Q: The target is the bacterial quinol monooxygenase YgiN, with this sequence: MVKVGLFVRLEARPGKEADVEAFLRDGLAVVQQELATITWYAIKLGPSTYGIFDTFADDAGRQAHLTGRVAAALMGRADELLSQVPVIEKIDILAAK

The starting binder is this nanobody: EVQLLESGGGEVQPGGSLRLSCAASGFTVSEYIMSWYRQAPGKQREWVSTITRDGFTTYAESVKGRFTISRDNAKNTLYLQMSSLRAEDTAVYYCAKLTLIPLSPNRIKLYYDYWGQGTLVTVKP

Structure prediction before any mutation:
């Protein structure tokens, strides 16, 4: 059962929208190796706005994800791809199906 | 006190090799995401390579296949092995430690809050 999550908004630099989408699609294979990450969604919120929403059973799994391979990959390309520094929101999951 | 000290830079011929070192104190290198960055004169800082806590490595496309990031946990030291060096690799190289920075109880950012002084790599024309 998932109890906590993360949400981060990713604002693409002008002209980098397709690169952000490719980066996000590639991220699925990386996150599949994270047993503590229960669900992981790469989402499009608007023409240049994307996000990641993911869920965990507890804080330990969430912390492992925050310092894991997807986070490393994002930070390596953030200056190139994103117009804003990502700010990550910690979420309590009130209900899930 | 967290400190990062880069060394191993110098002048090399095109096609040459160098090994950069980043000696860390005040924290354990293997417990954090660690990266190399570089900055050429008049240009913005550029990401080069990252190693994660579990040893997964990633590289910028411009250096992939030529550079290797690694660490020696007994020496608490991060390395960058550079080979097939080109003129465009000329820069000051920095190592950096990734940290989670709380902005509020429910908001955080990932940030490189500790950097070394840098080591200059010059690839001769």
């Amino acid at each position: 059962m998932v109890k906590v999550g993360l949400f981060v908004r990713l604002e693409a630099r002008p002209g980098k929208e397709a690169d952000v989408e490719a980066f996000l699609r590639d991220g699925l294979a990386v996150v599949q190796q994270e047993l503590a990450t229960i669900t992981w969604y790469a989402i499009k919120l608007g023409p240049s706005t994307y996000g990641i929403f993911d869920t965990f059973a507890d804080d330990a799994g969430r912390q492992a994800h925050l310092t894991g391979r997807v986070a490393a990959a994002l930070m390596g390309r953030a200056d190139e791809l994103l117009s804003q520094v990502p700010v990550i929101e910690k979420i309590d999951i009130l209900a899930a199906k | 006190e967290v400190q990062l000290l880069e060394s191993g830079g110098g002048e090399v011929q095109p096609g040459g090799s160098l090994r950069l070192s980043c000696a860390a104190s005040g924290f354990t290198v293997s417990e954090y995401i660690m990266s190399w960055y570089r900055q050429a004169p008049g240009k913005q800082r550029e990401w080069v390579s990252t190693i994660t806590r579990d040893g997964f490595t990633t590289y910028a496309e411009s250096v992939k296949g030529r550079f290797t990031i690694s660490r020696d946990n007994a020496k608490n030291t991060l390395y960058l092995q550079m080979s097939s060096l080109r003129a465009e690799d000329t820069a000051v190289y920095y190592c950096a430690k990734l940290t989670l920075i709380p902005l509020s109880p429910n908001r955080i950012k990932l940030y490189y809050d500790y950097w070394g002084q840098g080591t200059l790599v010059t690839v001769k024309p």

A: All structures and binding effects discussed here are model predictions, not experimental findings.

Q: With each chain numbered sequentially, is the nanobody's Asp54Leu mutant a weaker or stronger partner for the target?

A: Much weaker, the predictions say, so the starting design remains the baseline. Asp54, in CDR2, forms a salt bridge with target Arg69. Leucine has no charge to pair with arginine and finds no lasting contact. Binder Thr50 gains a contact with target Ala72, but that seems a poor exchange for the charge pair.

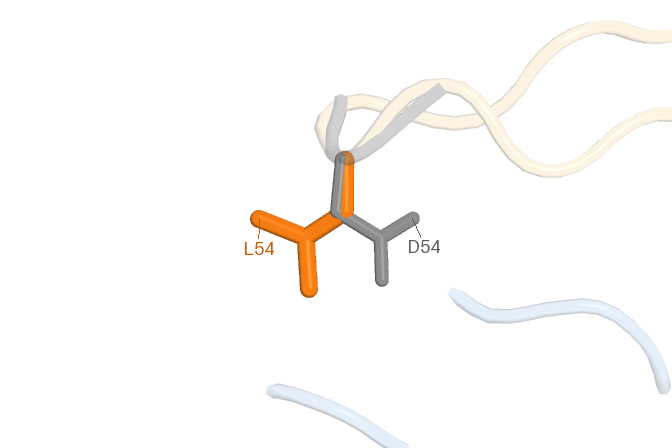
Asp54Leu, with the old binder laid onto the new pose, the old side chain gray and the new one orange; target residues, blue in close-ups, are too distant to appear. Here and below, any dashes link polar atoms that lie close in one sampled model; a bond that most other predictions lack is treated as absent in the text.

Q: Does Lys109Ile reduce binding to the target?

A: No, it increases predicted binding, and this mutant becomes the baseline. In CDR3, Lys109 only grazes target Val85 and Pro86, whereas isoleucine settles against Val85 and Val87. A branched hydrocarbon side chain probably suits these nonpolar loop residues better than a flexible, charged one.

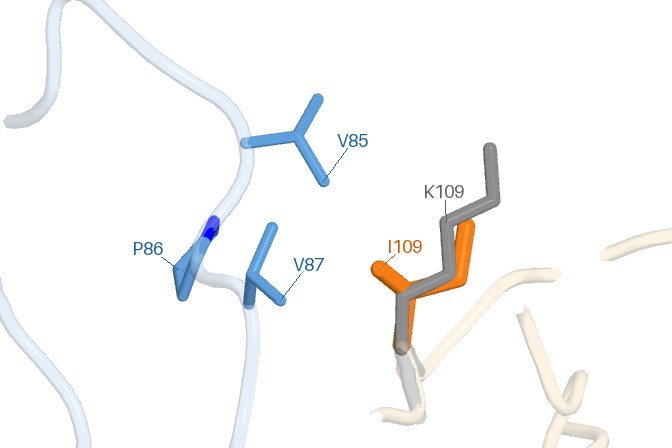
Lys109Ile beside target Val85, Pro86 and Val87.

Q: Is the interaction likely to be reinforced by Arg53Phe?

A: No, it is predicted to stay much as it is, and Arg53 is kept. This CDR2 arginine makes a hydrogen bond to target Thr67, while phenylalanine rests against the same residue. Threonine offers both a hydroxyl and a methyl group, which may explain why either kind of contact serves.

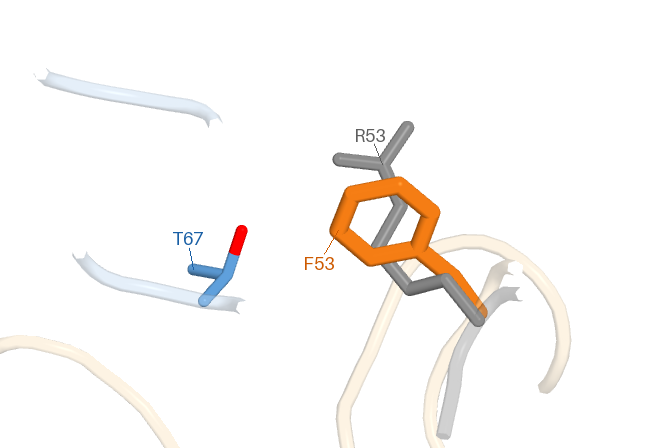
Arg53Phe beside target Thr67.

Q: Tell me whether the mutant with Asp54Gln and Arg107Met gains or loses affinity.

A: It loses predicted affinity, and neither mutation is kept. Gln54 trades the salt bridge with target Arg69 for a hydrogen bond to Thr67. In CDR3, Met107 retains arginine's contact with target Val87 and adds Glu89. Elsewhere, binder Arg53 loses its hydrogen bond to target Thr67, and binder Leu103 and Ile109 come away from target Val87. The missing charge pair is a plausible cause, given Asp54Leu, but the two mutations cannot be separated here.

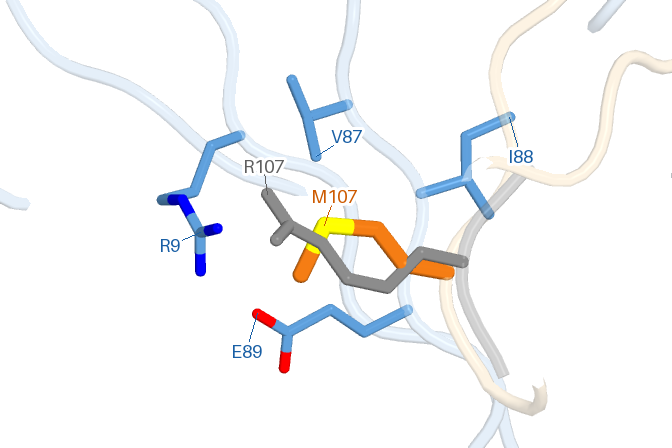
Arg107Met with target Arg9, Val87, Ile88 and Glu89.

Q: Would the nanobody bind better or worse after Ile33Arg, Thr52Val and Asn106Asp?

A: Far worse, by prediction, so the baseline stands. Beforehand, Ile33 in CDR1 lies against target Thr67 and Ala72, Thr52 in CDR2 meets target Arg69, and Asn106 in CDR3 shares a backbone hydrogen bond with target Lys90. The mutant cannot be placed reliably on the target, so there are no new contacts to interpret. An arginine introduced near target Arg69 might be repelled, but any of the three mutations could be responsible.

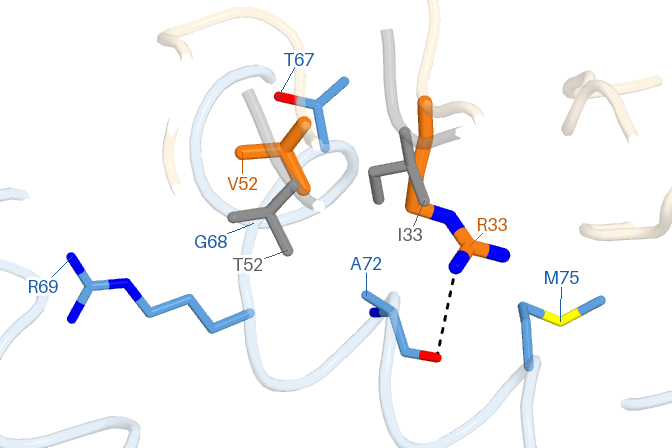
Ile33Arg and Thr52Val with target Thr67, Gly68, Arg69, Ala72 and Met75.

Q: How does Asp54Phe alter the way the binder recognises the target?

A: Predicted recognition worsens sharply, and Asp54 stays. The salt bridge with target Arg69 disappears, and the ring makes no stable contact in its place. Leucine, glutamine and phenylalanine differ in shape and polarity, yet all appear in poorer mutants, which suggests that the negative charge is what matters.

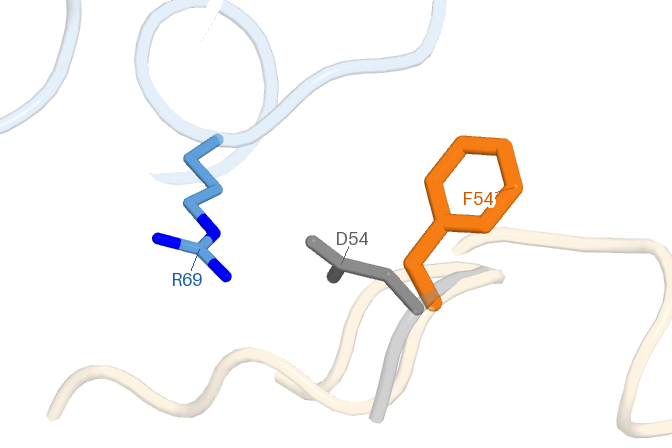
Asp54Phe near target Arg69.

Q: Is the Asp113Val mutant a weaker or stronger partner?

A: Apparently neither, in the predictions, and it is not carried forward. Neither aspartate nor valine at this CDR3 position holds a contact with the target. Unlike Asp54, this acid has no partner across the interface, so removing its charge presumably costs little.

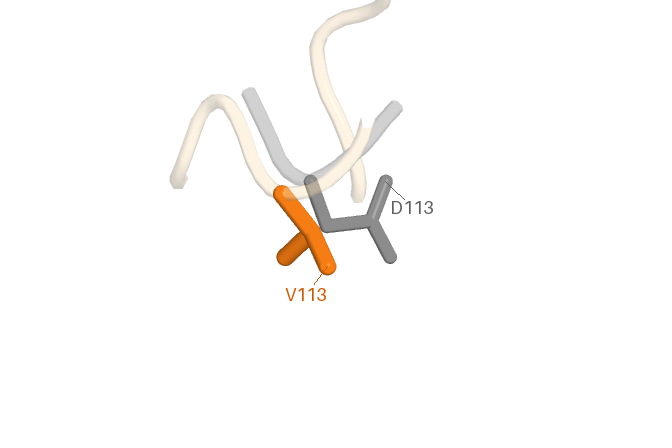
Asp113Val, with no target residue near enough to draw.

Q: Does Ile33Val reduce binding?

A: No, modelled binding holds, though without a gain the baseline keeps Ile33. Valine is one carbon smaller but still reaches target Thr67 and Ala72 from CDR1. A compact, branched, nonpolar side chain appears to be enough for this patch of helix.

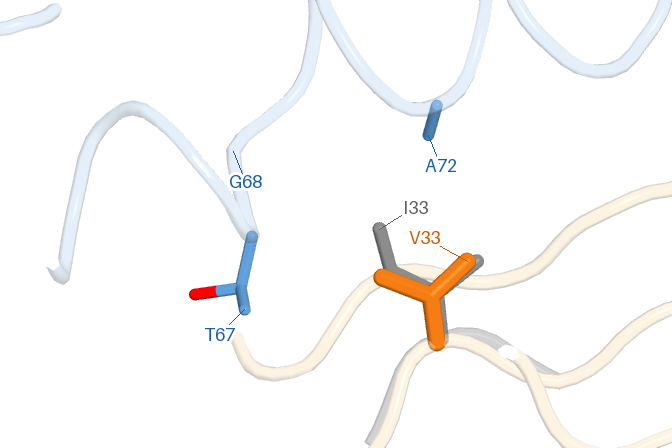
Ile33Val with target Thr67, Gly68 and Ala72.

Q: Is Phe56Ile likely to reinforce the interaction?

A: No, it is predicted to undermine it, and is set aside. Both side chains at this CDR2 position lean on target Arg69, but with isoleucine, binder Asp54 loses its salt bridge to that arginine. A flat aromatic ring can interact favorably with arginine's positively charged group, something isoleucine probably cannot replace.

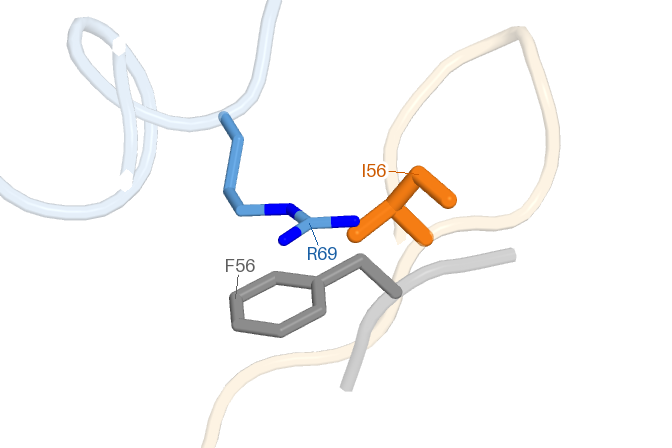
Phe56Ile beside target Arg69.

Q: Tell me whether Phe56Tyr together with Tyr112Trp gains or loses affinity.

A: The pair gains predicted affinity, and both mutations enter the baseline. Tyr56 keeps an aromatic ring against target Arg69. In CDR3, Tyr112 only brushes target Met75, whereas tryptophan lies against it and forms a hydrogen bond to its backbone. The larger ring system and its NH donor offer a plausible explanation, although neither mutation is seen alone.

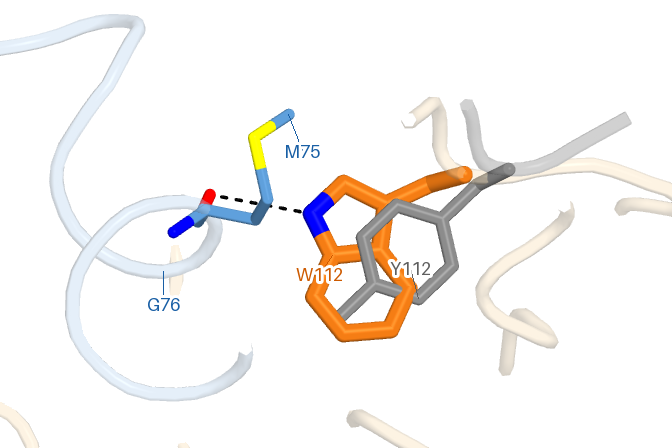
Tyr112Trp with target Met75 and Gly76.

Q: Would the nanobody bind better or worse after Thr58Leu?

A: Better, according to the predictions, and Leu58 joins the baseline. Threonine at this CDR2 position has no consistent contact, while leucine reaches target Ala72 and Ala73. Binder Trp47, in the framework, also gains a contact with target Arg77. The alanines present a small nonpolar surface on a helix, which the longer hydrophobic side chain seems well suited to cover.

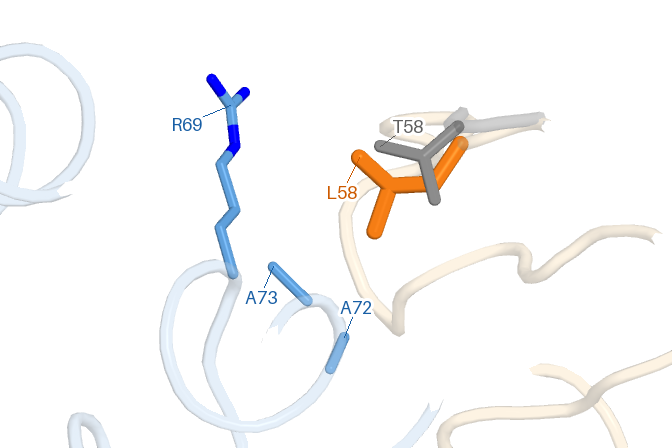
Thr58Leu with target Arg69, Ala72 and Ala73.

Q: How does Pro105Asp alter recognition of the target?

A: Computed recognition is essentially unchanged, so Pro105 remains. Proline and aspartate at this CDR3 position both make only glancing contact with target Lys90. An acid could in principle pair with that lysine, but no salt bridge appears, so merely placing opposite charges near each other seems insufficient.

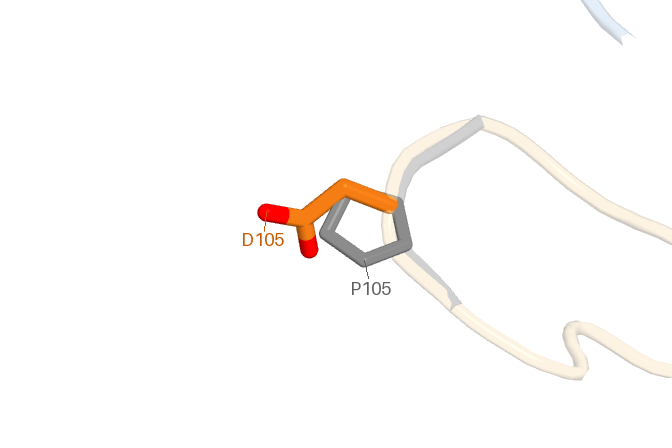
Pro105Asp, with no target residue close enough to be shown.

Q: Is the Leu100Gln mutant a weaker or stronger partner for the target?

A: Neither, as modelled, and the baseline is unchanged. Glutamine at this CDR3 position sits against target Leu66 as leucine does, and binder Ile108 picks up a contact with target Lys90. Glutamine's methylene groups may supply enough nonpolar surface to stand in for leucine.

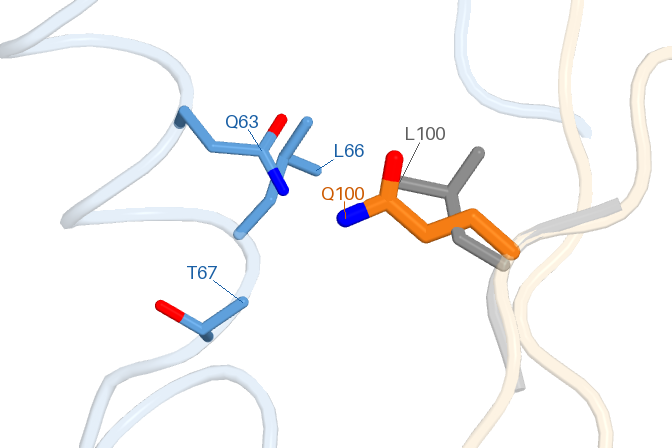
Leu100Gln with target Gln63, Leu66 and Thr67.

Q: Do Ile108Met and Leu110Tyr together reduce binding?

A: No, predicted binding holds about level, and neither CDR3 mutation is adopted. Met108 preserves the contacts with target Leu66 and Ile88, including the backbone hydrogen bond to Ile88, and adds Lys90. Tyr110 keeps leucine's contacts with target Met75 and Ile88, adds Leu66 and Ala71, and donates a hydrogen bond to the Leu66 backbone. The contacts do not explain why this richer interface brings no gain.

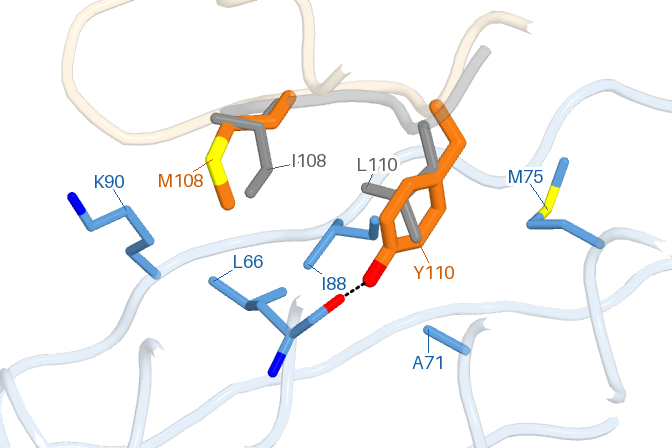
Ile108Met and Leu110Tyr with target Leu66, Ala71, Met75, Ile88 and Lys90.

Q: Is the interaction likely to be reinforced by Glu31Ser, Tyr56Phe and Leu100Gln?

A: No, it is expected to be left about as is, and the baseline stays. Position 31 in CDR1 has no settled contact before or after. Phe56 meets target Arg69 as tyrosine does. Gln100 only skims target Gln63, Leu66 and Thr67, giving up leucine's firmer contact with Leu66, while binder Ile108 gains target Lys90. Either ring seems acceptable at 56, which hints that Trp112 drives the earlier paired gain, though these mutations could offset one another.

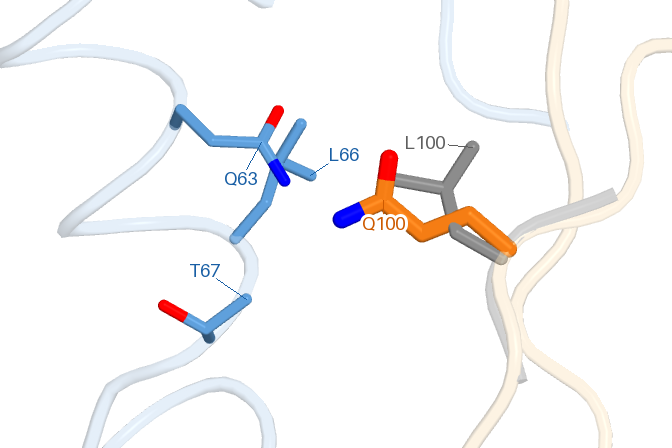
Leu100Gln in the triple mutant, with target Gln63, Leu66 and Thr67.

Q: Tell me whether the Thr99Val mutant gains or loses affinity.

A: Neither; predicted affinity is about the same, and the baseline is retained. The mutation swaps a hydroxyl for a methyl in CDR3 while preserving the shape. Neither residue engages the target in a sustained way, consistent with the lack of effect.

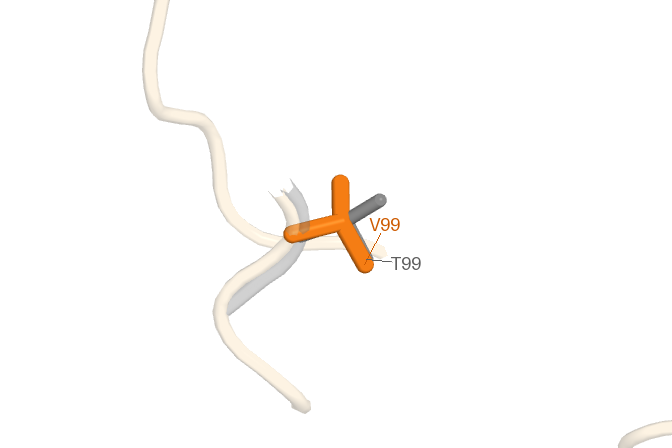
Thr99Val, with no target residue within drawing range.

Q: Would the nanobody bind better or worse after Tyr56Ile?

A: Worse, in the predictions, so Tyr56 stays. Isoleucine still touches target Arg69, and this time there is no accompanying loss of binder Asp54's salt bridge. What both isoleucine mutants lack is the aromatic ring, so its interaction with the arginine is the likelier common explanation.

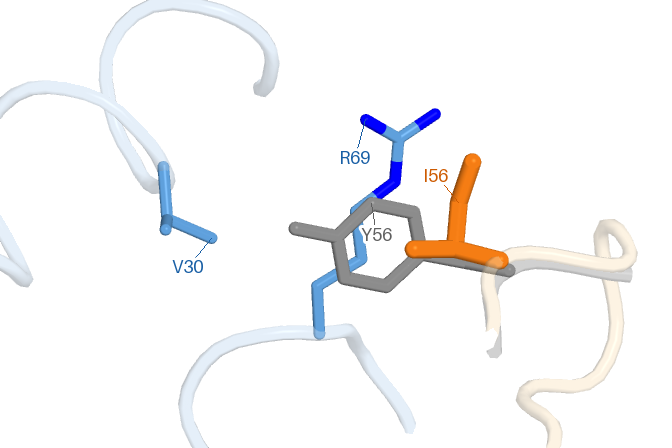
Tyr56Ile with target Val30 and Arg69.

Q: How does Thr50Trp alter the way the binder recognises the target?

A: Modelled recognition worsens greatly, and Thr50 is kept. This CDR2 threonine lightly touches target Ala72. Tryptophan presses against target Ala72 and Ala73, but binder Leu58 loses both, and binder Arg53 loses its hydrogen bond to target Thr67. The bulky ring seems to crowd a surface that is already covered.

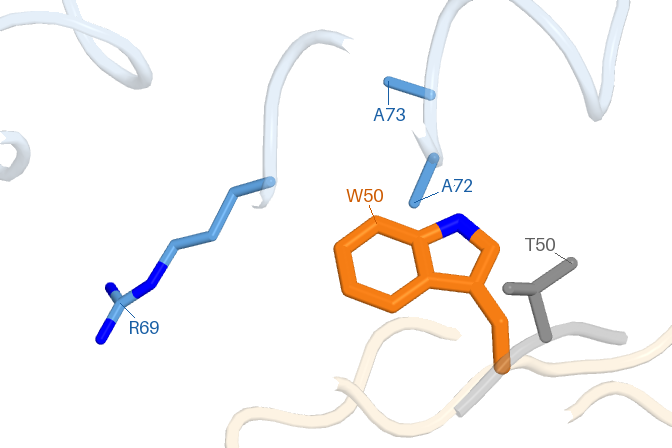
Thr50Trp with target Arg69, Ala72 and Ala73.

Q: Is the mutant with Thr99Val, Leu100Gln and Tyr111Lys a weaker or stronger partner?

A: Stronger, the predictions indicate, and all three CDR3 mutations enter the baseline. Positions 99 and 111 have no persistent target contact before or after. Gln100 exchanges leucine's contact with target Leu66 for light touches on Gln63, Leu66 and Thr67, and binder Ile108 again gains target Lys90. Thr99Val and Leu100Gln are each neutral alone, which points to Tyr111Lys or to the combination. The contacts do not explain the gain.

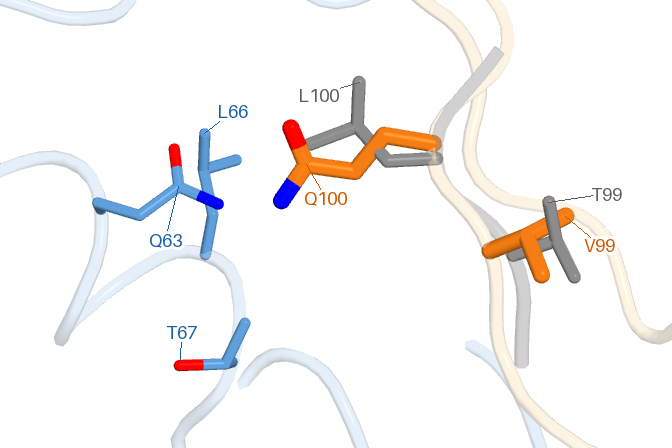
Leu100Gln and Thr99Val with target Gln63, Leu66 and Thr67.

Q: Which design is the best overall?

A: The one carrying Phe56Tyr, Thr58Leu, Thr99Val, Leu100Gln, Lys109Ile, Tyr111Lys and Tyr112Trp. It is predicted to bind far better than the starting nanobody, and its interface is modelled with confidence. Its sequence is: EVQLLESGGGEVQPGGSLRLSCAASGFTVSEYIMSWYRQAPGKQREWVSTITRDGYTLYAESVKGRFTISRDNAKNTLYLQMSSLRAEDTAVYYCAKLVQIPLSPNRIILKWDYWGQGTLVTVKP

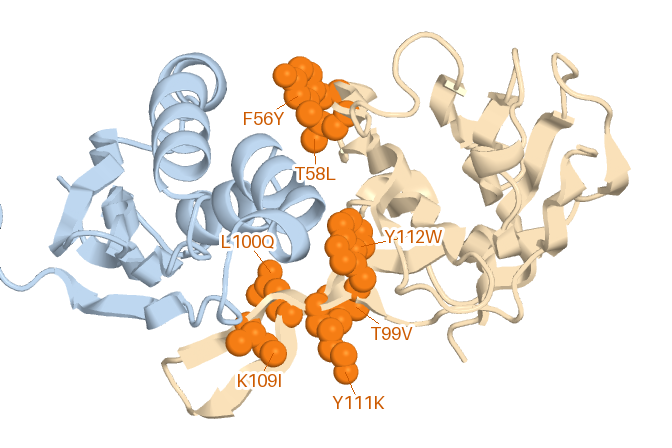
The whole final complex, with the target pale blue, the binder pale orange and the side chains that differ from the start as orange spheres.

Q: What does this target want from a binder?

A: Around target Arg69, the predictions favor aspartate at binder position 54 and an aromatic ring, phenylalanine or tyrosine, at 56. On the neighboring helical surface, they favor isoleucine or valine at 33, leucine at 58 over target Ala72 and Ala73, and probably tryptophan at 112 against target Met75. In CDR3, they favor isoleucine at 109 against target Val85 and Val87. The best design also retains backbone hydrogen bonds from binder 106 and 108 to target Lys90 and Ile88, with hydrophobic side chains at 108 and 110 covering target Leu66, Met75 and Ile88. Binder positions 53, 100, 105 and 113 tolerate the substitutions tried.

The predictions argue against removing the charge at 54, replacing the ring at 56 with isoleucine, putting a bulky residue at 50, or combining Ile33Arg, Thr52Val and Asn106Asp. Extra contacts do not guarantee better predicted binding; they seem most useful when they cover free nonpolar surface and leave existing interactions intact.